User: The target is a nuclear transport factor 2 family protein from Deinococcus: MDPRETLELYYQYANSGQWMKWCDLFADDMVMDEQLAGHIEGGATLREMMQGGLGGYTEFQNQPRTLFVSGNEGAVVSHITGKTHLGEEIQCGVMNYFRFNDEGKIVYLANFHDSVPFKPLFDPNNKPAQSPAE

The starting binder is a nanobody, numbered sequentially along its chain: QVQLVESGGGLVQPGRSLRLSCAASGYTIRNPYVAWYRQAPGKQRELVASIYSDGSTDYADSVKGRFTISRDNGKNTVYLQMNSLKPEDTAVYYCNVIFLVYWGQGTQVTVSS

Here is the predicted structure of the unmutated complex.
């Protein structure tokens, strides 16, 4: 799969809540520098983290606006919209940088955005929709 | 399985200090957003302090200048240094990250003479 197809699926799976298929787009040895979740190493860790989806949202979309691919690198400017369990709206522009392996899987992702718009997610009364059992 | 454990609470007199710890186990995630919350008896849980992946911090107005959140990247532990404690700081204190849905048991802080 070429990198452009991987990135199209990245947003398609995210926007349809198919988070396990979204995780399958990453290499087993992937690294992610996510501004809220932190530095994540390994596809297995990513899958464990994503088993409950995006628990702080009742609605979530991450709409790609501009996509660039050059060789084994990519960049996407996108816009997140969402709603918390308390009904609060989230709106934020996001920039993602990607590197790919020869199979077109994501080996590195860094995202960049303002953290302030996401503060409603941290309200103690904002309960996730579903969580995995311990 | 990712778990966070709160510790460091106790009974102290007004004006004294405590340092709370939030220790992570069972994962290879470093520097997540972490927040401290507290819940006093009969009150709603409230956000007290947060630290972001880039090290920036936010505080509730009621604790600004008295509490400091910090992170030890080598130990994957977040601290809440609580100075100049007041009776109104009495609560169970909890830490959490964006991807954990359950609250732990917390650590009790009691400030009284």

How does it sit?

Expert: Structures and binding outcomes here are all computed, not measured. The binder's CDR1 runs along target L36 to E41, forming backbone hydrogen bonds with L36 and H39. Its CDR3 meets a hydrophobic patch of target L36, A37, M49, L121 and F122. CDR2 reaches target Q35 and K119, and the framework lies against target P124.

User: In CDR3, F99 rests on target A37 and M49. What does F99P do?

Expert: It brings a large predicted loss, with no reliable placement on the target. Proline probably removes useful hydrophobic bulk and may distort the loop.

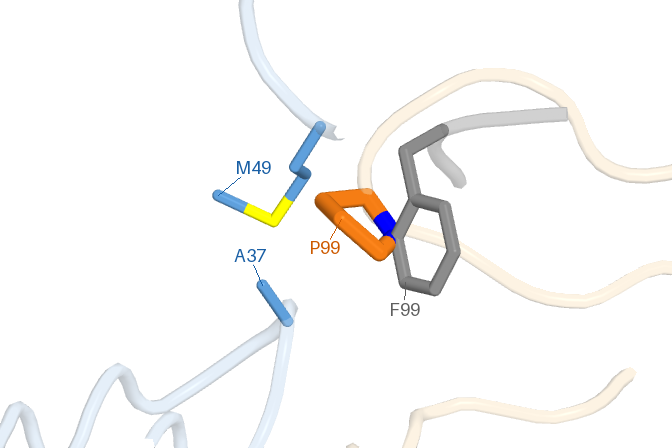
F99P, overlaid on the earlier pose, near target A37 and M49, with the old side chain gray, the new one orange and target residues blue. These views use one predicted model apiece and draw its polar contacts as dashes; the text goes by what most predictions agree on, which may be fewer bonds.

User: Next is T28D+N31D+P32R+V101L. T28 hydrogen-bonds to target T45, N31 grazes target G38, and P32 and V101 touch target A37 and P128, respectively.

Expert: The predicted loss is large, and the complex is too uncertain to read. Several new charges enter CDR1 together, but no edit can be singled out.

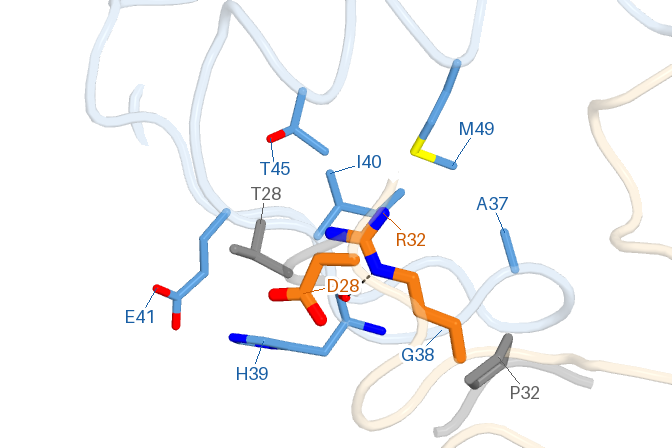
P32R and T28D beside target A37 to E41, T45 and M49.

User: What about I29L+R30K+Y52R? I29 contacts target I40, T45 and M49, and Y52 covers target L36, S115 and F122. R30 hydrogen-bonds to target H39 through backbone and side chain, and forms a salt bridge with target E41.

Expert: This candidate also suffers a large predicted loss and has no dependable pose. Lysine keeps the charge at position 30, but the accompanying edits obscure whether it can replace arginine.

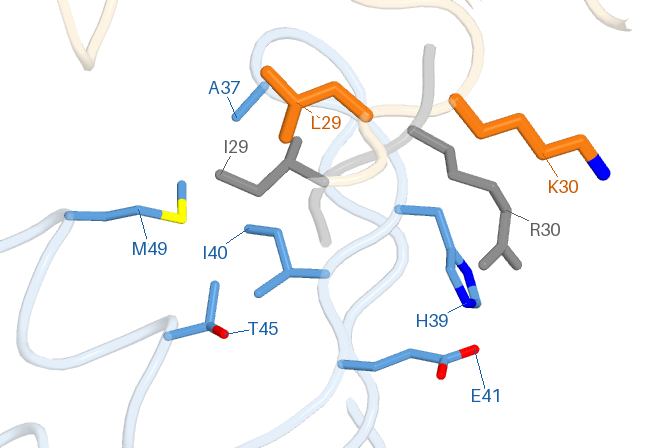
I29L and R30K near target A37, H39, I40, E41, T45 and M49.

User: And R30H alone, at that contact with target H39 and E41?

Expert: A predicted loss. Histidine still lies against target H39 and keeps the backbone bond, but the side-chain hydrogen bond and salt bridge go. It likely lacks arginine's reach and steady positive charge.

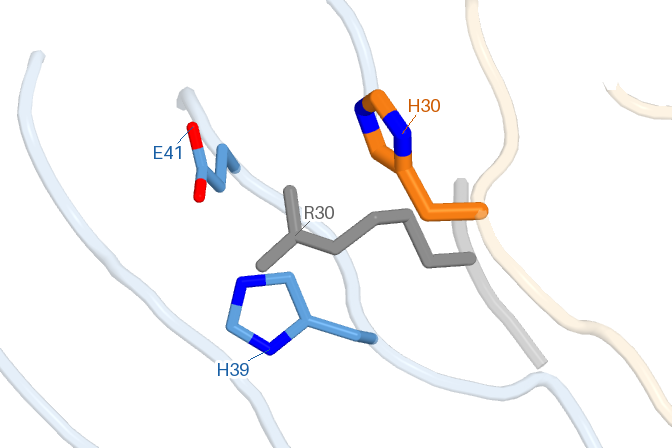
R30H beside target H39 and E41.

User: G26, in CDR1, only brushes target E48. How does G26D fare?

Expert: It gives a predicted gain and becomes the current lead. The aspartate sits near the like-charged target E48, so the contacts don't explain the result.

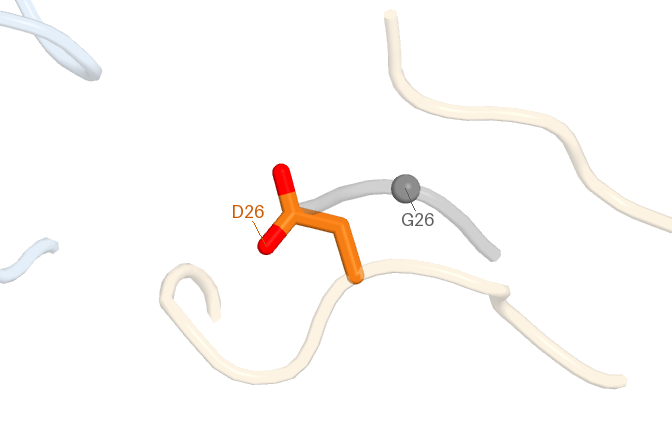
G26D, with no target residue close enough to be drawn.

User: With D26 in place, what does R30E do to the bonds with target H39 and E41?

Expert: The result is a large predicted loss. The backbone bond and contact with target H39 survive, while the side-chain bonds vanish, and new binder contacts from Q1 and V2 to target E48 don't compensate. Glutamate plausibly suits the neighborhood of the acidic target E41 poorly.

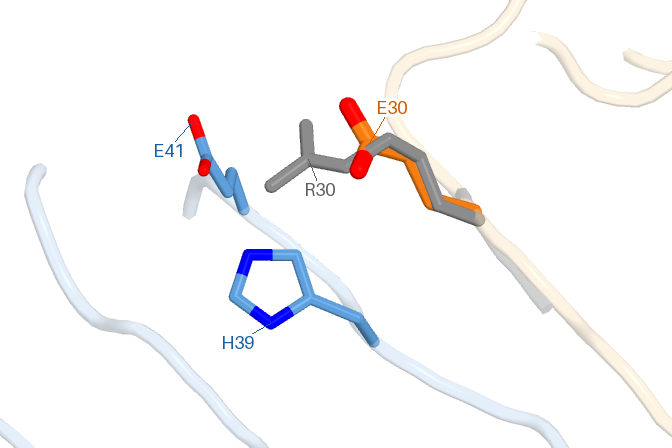
R30E with target H39 and E41.

User: P32 sits against target A37. What follows from P32A?

Expert: The prediction is essentially unchanged, so the current lead stays. Alanine only skims target L36 to G38. Binder Y27 gains a hydrogen bond to the target A37 backbone, V2 replaces Q1 at target E48, and T28 and I29 lose target T45. These shifts may cancel out.

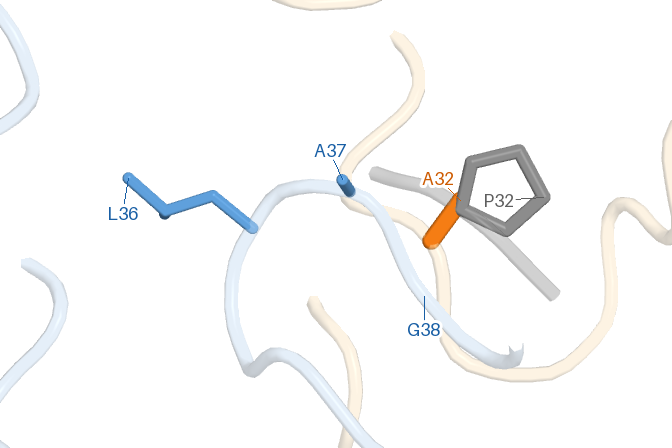
P32A beside target L36, A37 and G38.

User: Would R30N serve where arginine meets target H39 and E41?

Expert: It produces a large predicted loss, without a trustworthy pose. Asparagine is short and neutral, so, as with histidine and glutamate, the missing long, positive side chain is the likely problem.

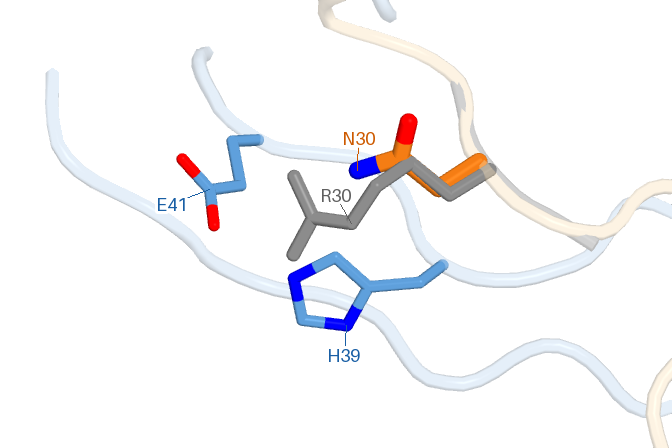
R30N near target H39 and E41.

User: Consider R30K+Y33R+L100W+V101N. R30 holds target H39 and E41, while Y33 bonds to the target L36 backbone and touches L36 and F122. L100 has no steady contact, and V101 meets target P128.

Expert: Another large predicted loss. No pose is convincing, so the cause cannot be located among these edits.

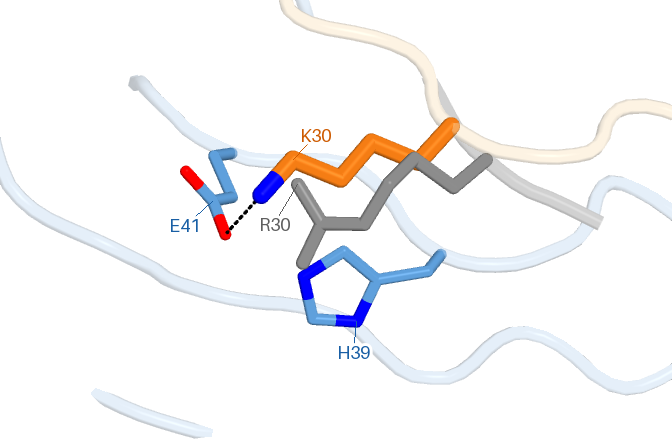
R30K alongside target H39 and E41.

User: How about I29V+Y33R+Y102H? I29 touches target T45 and M49, Y33 lies on target L36 and F122, and Y102 meets target S131.

Expert: That is a predicted loss. Arginine keeps Y33's contacts, but V29 makes only glancing ones, H102 has no steady partner, and binder V101 leaves target P128. Looser packing may be responsible, though no edit is isolated.

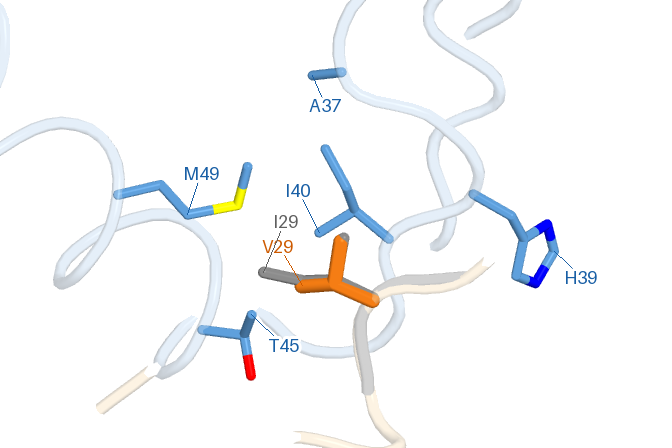
I29V near target A37, H39, I40, T45 and M49.

User: V101 in CDR3 contacts target P128. What happens with V101M?

Expert: A predicted gain makes this the current lead. Methionine keeps target P128 and also reaches target G55, G56 and K127, while binder V97 gains a backbone hydrogen bond to K127. The longer, flexible side chain probably bridges target loops that valine cannot span.

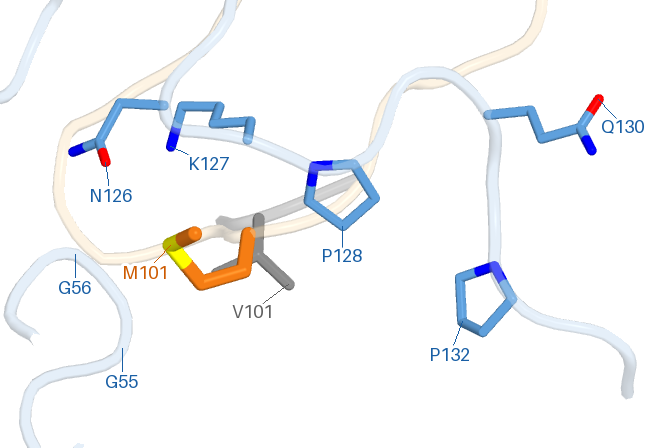
V101M among target G55, G56, N126, K127, P128, Q130 and P132.

User: Then Y52D+S53K+I98V? Y52 covers target L36, S115 and F122, S53 hydrogen-bonds to the target Q35 backbone, and I98 sits on target L36, L121 and F122.

Expert: Together they yield a predicted gain and are carried forward. D52 hardly reaches target S115, K53 lies along target E34 and Q35, and V98 keeps isoleucine's partners. Binder Y33 picks up target S115, Y37 settles against target F122, and D54 hydrogen-bonds to target Q35. Smaller side chains may let neighbors move closer, but the credit belongs to the set.

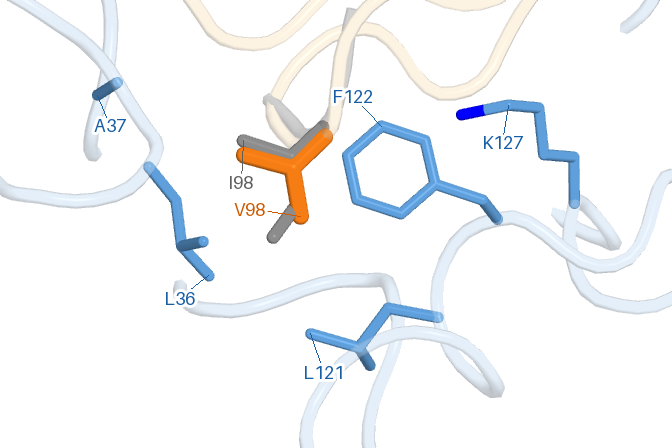
I98V with target L36, A37, L121, F122 and K127.

User: In CDR1, what of Y27F+T28Y+N31D+P32A? Y27 has no steady contact, and T28 now bonds to the target E41 backbone and to T45. N31 grazes target G38, and P32 touches target A37.

Expert: The predicted gain makes this candidate the current lead. F27 meets target M49, and Y28 lies across target H39 and E41, hydrogen-bonding to E41. D31 rests on target G38 near the like-charged target D33, while A32 makes only light contact. Binder D26 moves away from target E48, and I29 leaves target T45. The aromatic contacts plausibly help, though their share is unknown.

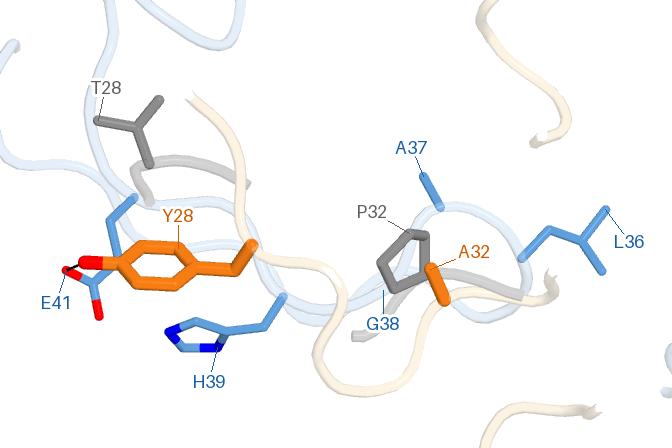
T28Y and P32A near target L36 to H39 and E41, with the old binder overlaid on the new pose.

User: D31 touches target G38, close to target D33. What does reversing it with D31N do?

Expert: It causes a predicted loss, so D31 stays. Asparagine removes the like-charge pairing but only skims target G38 and its neighbors. Binder R45 loses a hydrogen bond to the target A129 backbone, while Y102 gains target Q130. Aspartate may position the loop better, but the contacts offer no clear explanation.

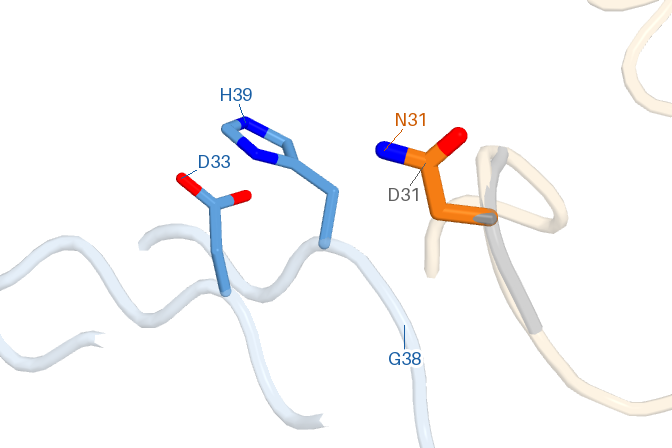
D31N beside target D33, G38 and H39.

User: And Y28T+I29L+V98I? Y28 engages target H39 and E41, I29 now has no steady contact, and V98 touches target L36, A37, L121 and F122.

Expert: These edits amount to a predicted loss. T28 keeps only target H39, L29 finds no steady partner, and I98 matches valine's contacts. Losing tyrosine's hold on target E41 is a plausible cause, though it is not tested alone.

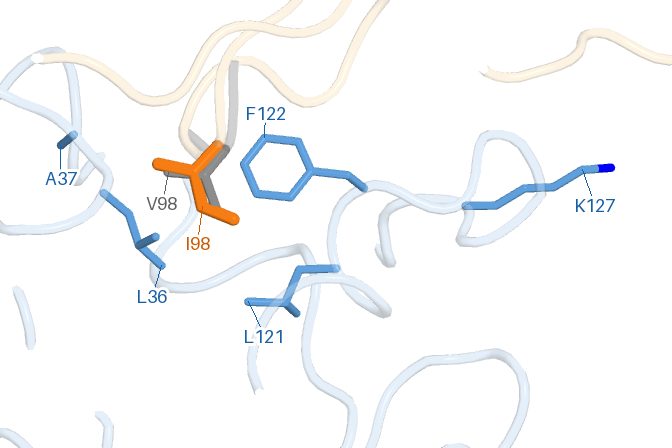
V98I near target L36, A37, L121, F122 and K127.

User: Y33 bonds to the target L36 backbone and touches target L36, S115 and F122. What about Y33Q?

Expert: There is no appreciable predicted change, and Y33 stays. Glutamine keeps the backbone bond and target F122 but gives up the other packing, and binder W103 loses a backbone bond to target S131. The main chain may matter more here than the ring.

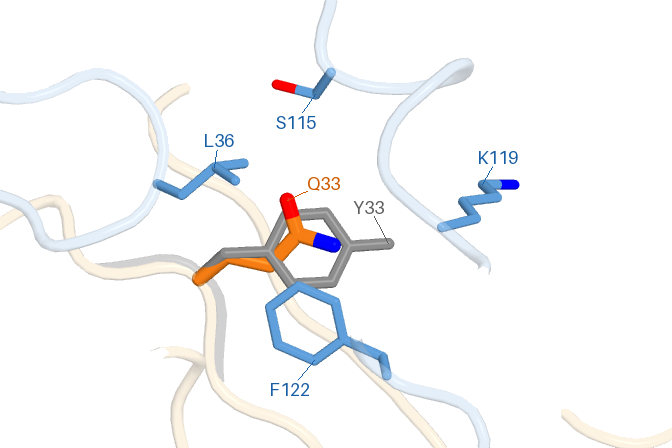
Y33Q with target L36, S115, K119 and F122.

User: Which design is best overall?

Expert: The one carrying G26D+Y27F+T28Y+N31D+P32A+Y52D+S53K+I98V+V101M, a large predicted gain over the start with a confidently modelled interface: QVQLVESGGGLVQPGRSLRLSCAASDFYIRDAYVAWYRQAPGKQRELVASIDKDGSTDYADSVKGRFTISRDNGKNTVYLQMNSLKPEDTAVYYCNVVFLMYWGQGTQVTVSS

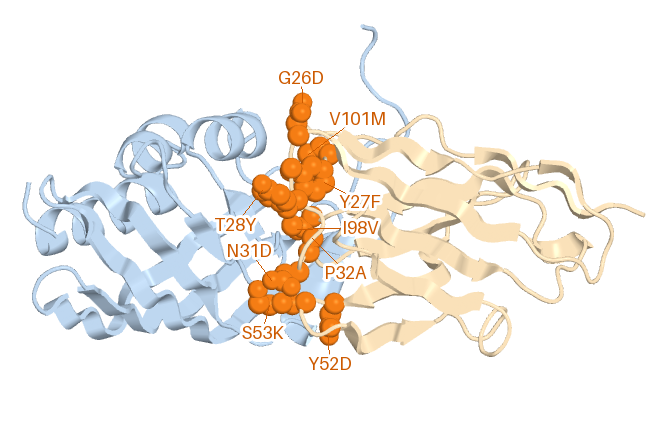
The whole final complex, with the target pale blue, the binder pale orange and side chains that differ from the start as orange spheres.

User: What does this target want from a binder?

Expert: The predictions favor a CDR1 whose backbone pairs with target H39 and L36 through binder positions 30 and 33. They favor arginine at 30, although its salt bridge to target E41 is absent from the final model, where binder Y28 bonds to E41. Aromatics at 27 and 28 succeed as part of a set, and aspartate is preferred at 26 and 31 despite nearby target acids. Position 32 tolerates alanine, and 33 glutamine.

In CDR3, they favor hydrophobic side chains: V98 on target L36, A37, L121 and F122, F99 on target A37 and M49, and a long methionine at 101 reaching target G55, G56 and K127. Binder Y37, R45, Y102 and W103 line the target stretch from F122 to P132, and D58 pairs with target K119, though none is varied alone. The predictions argue against proline at 99, histidine, glutamate or asparagine at 30, and returning 31 to asparagine in the final CDR1.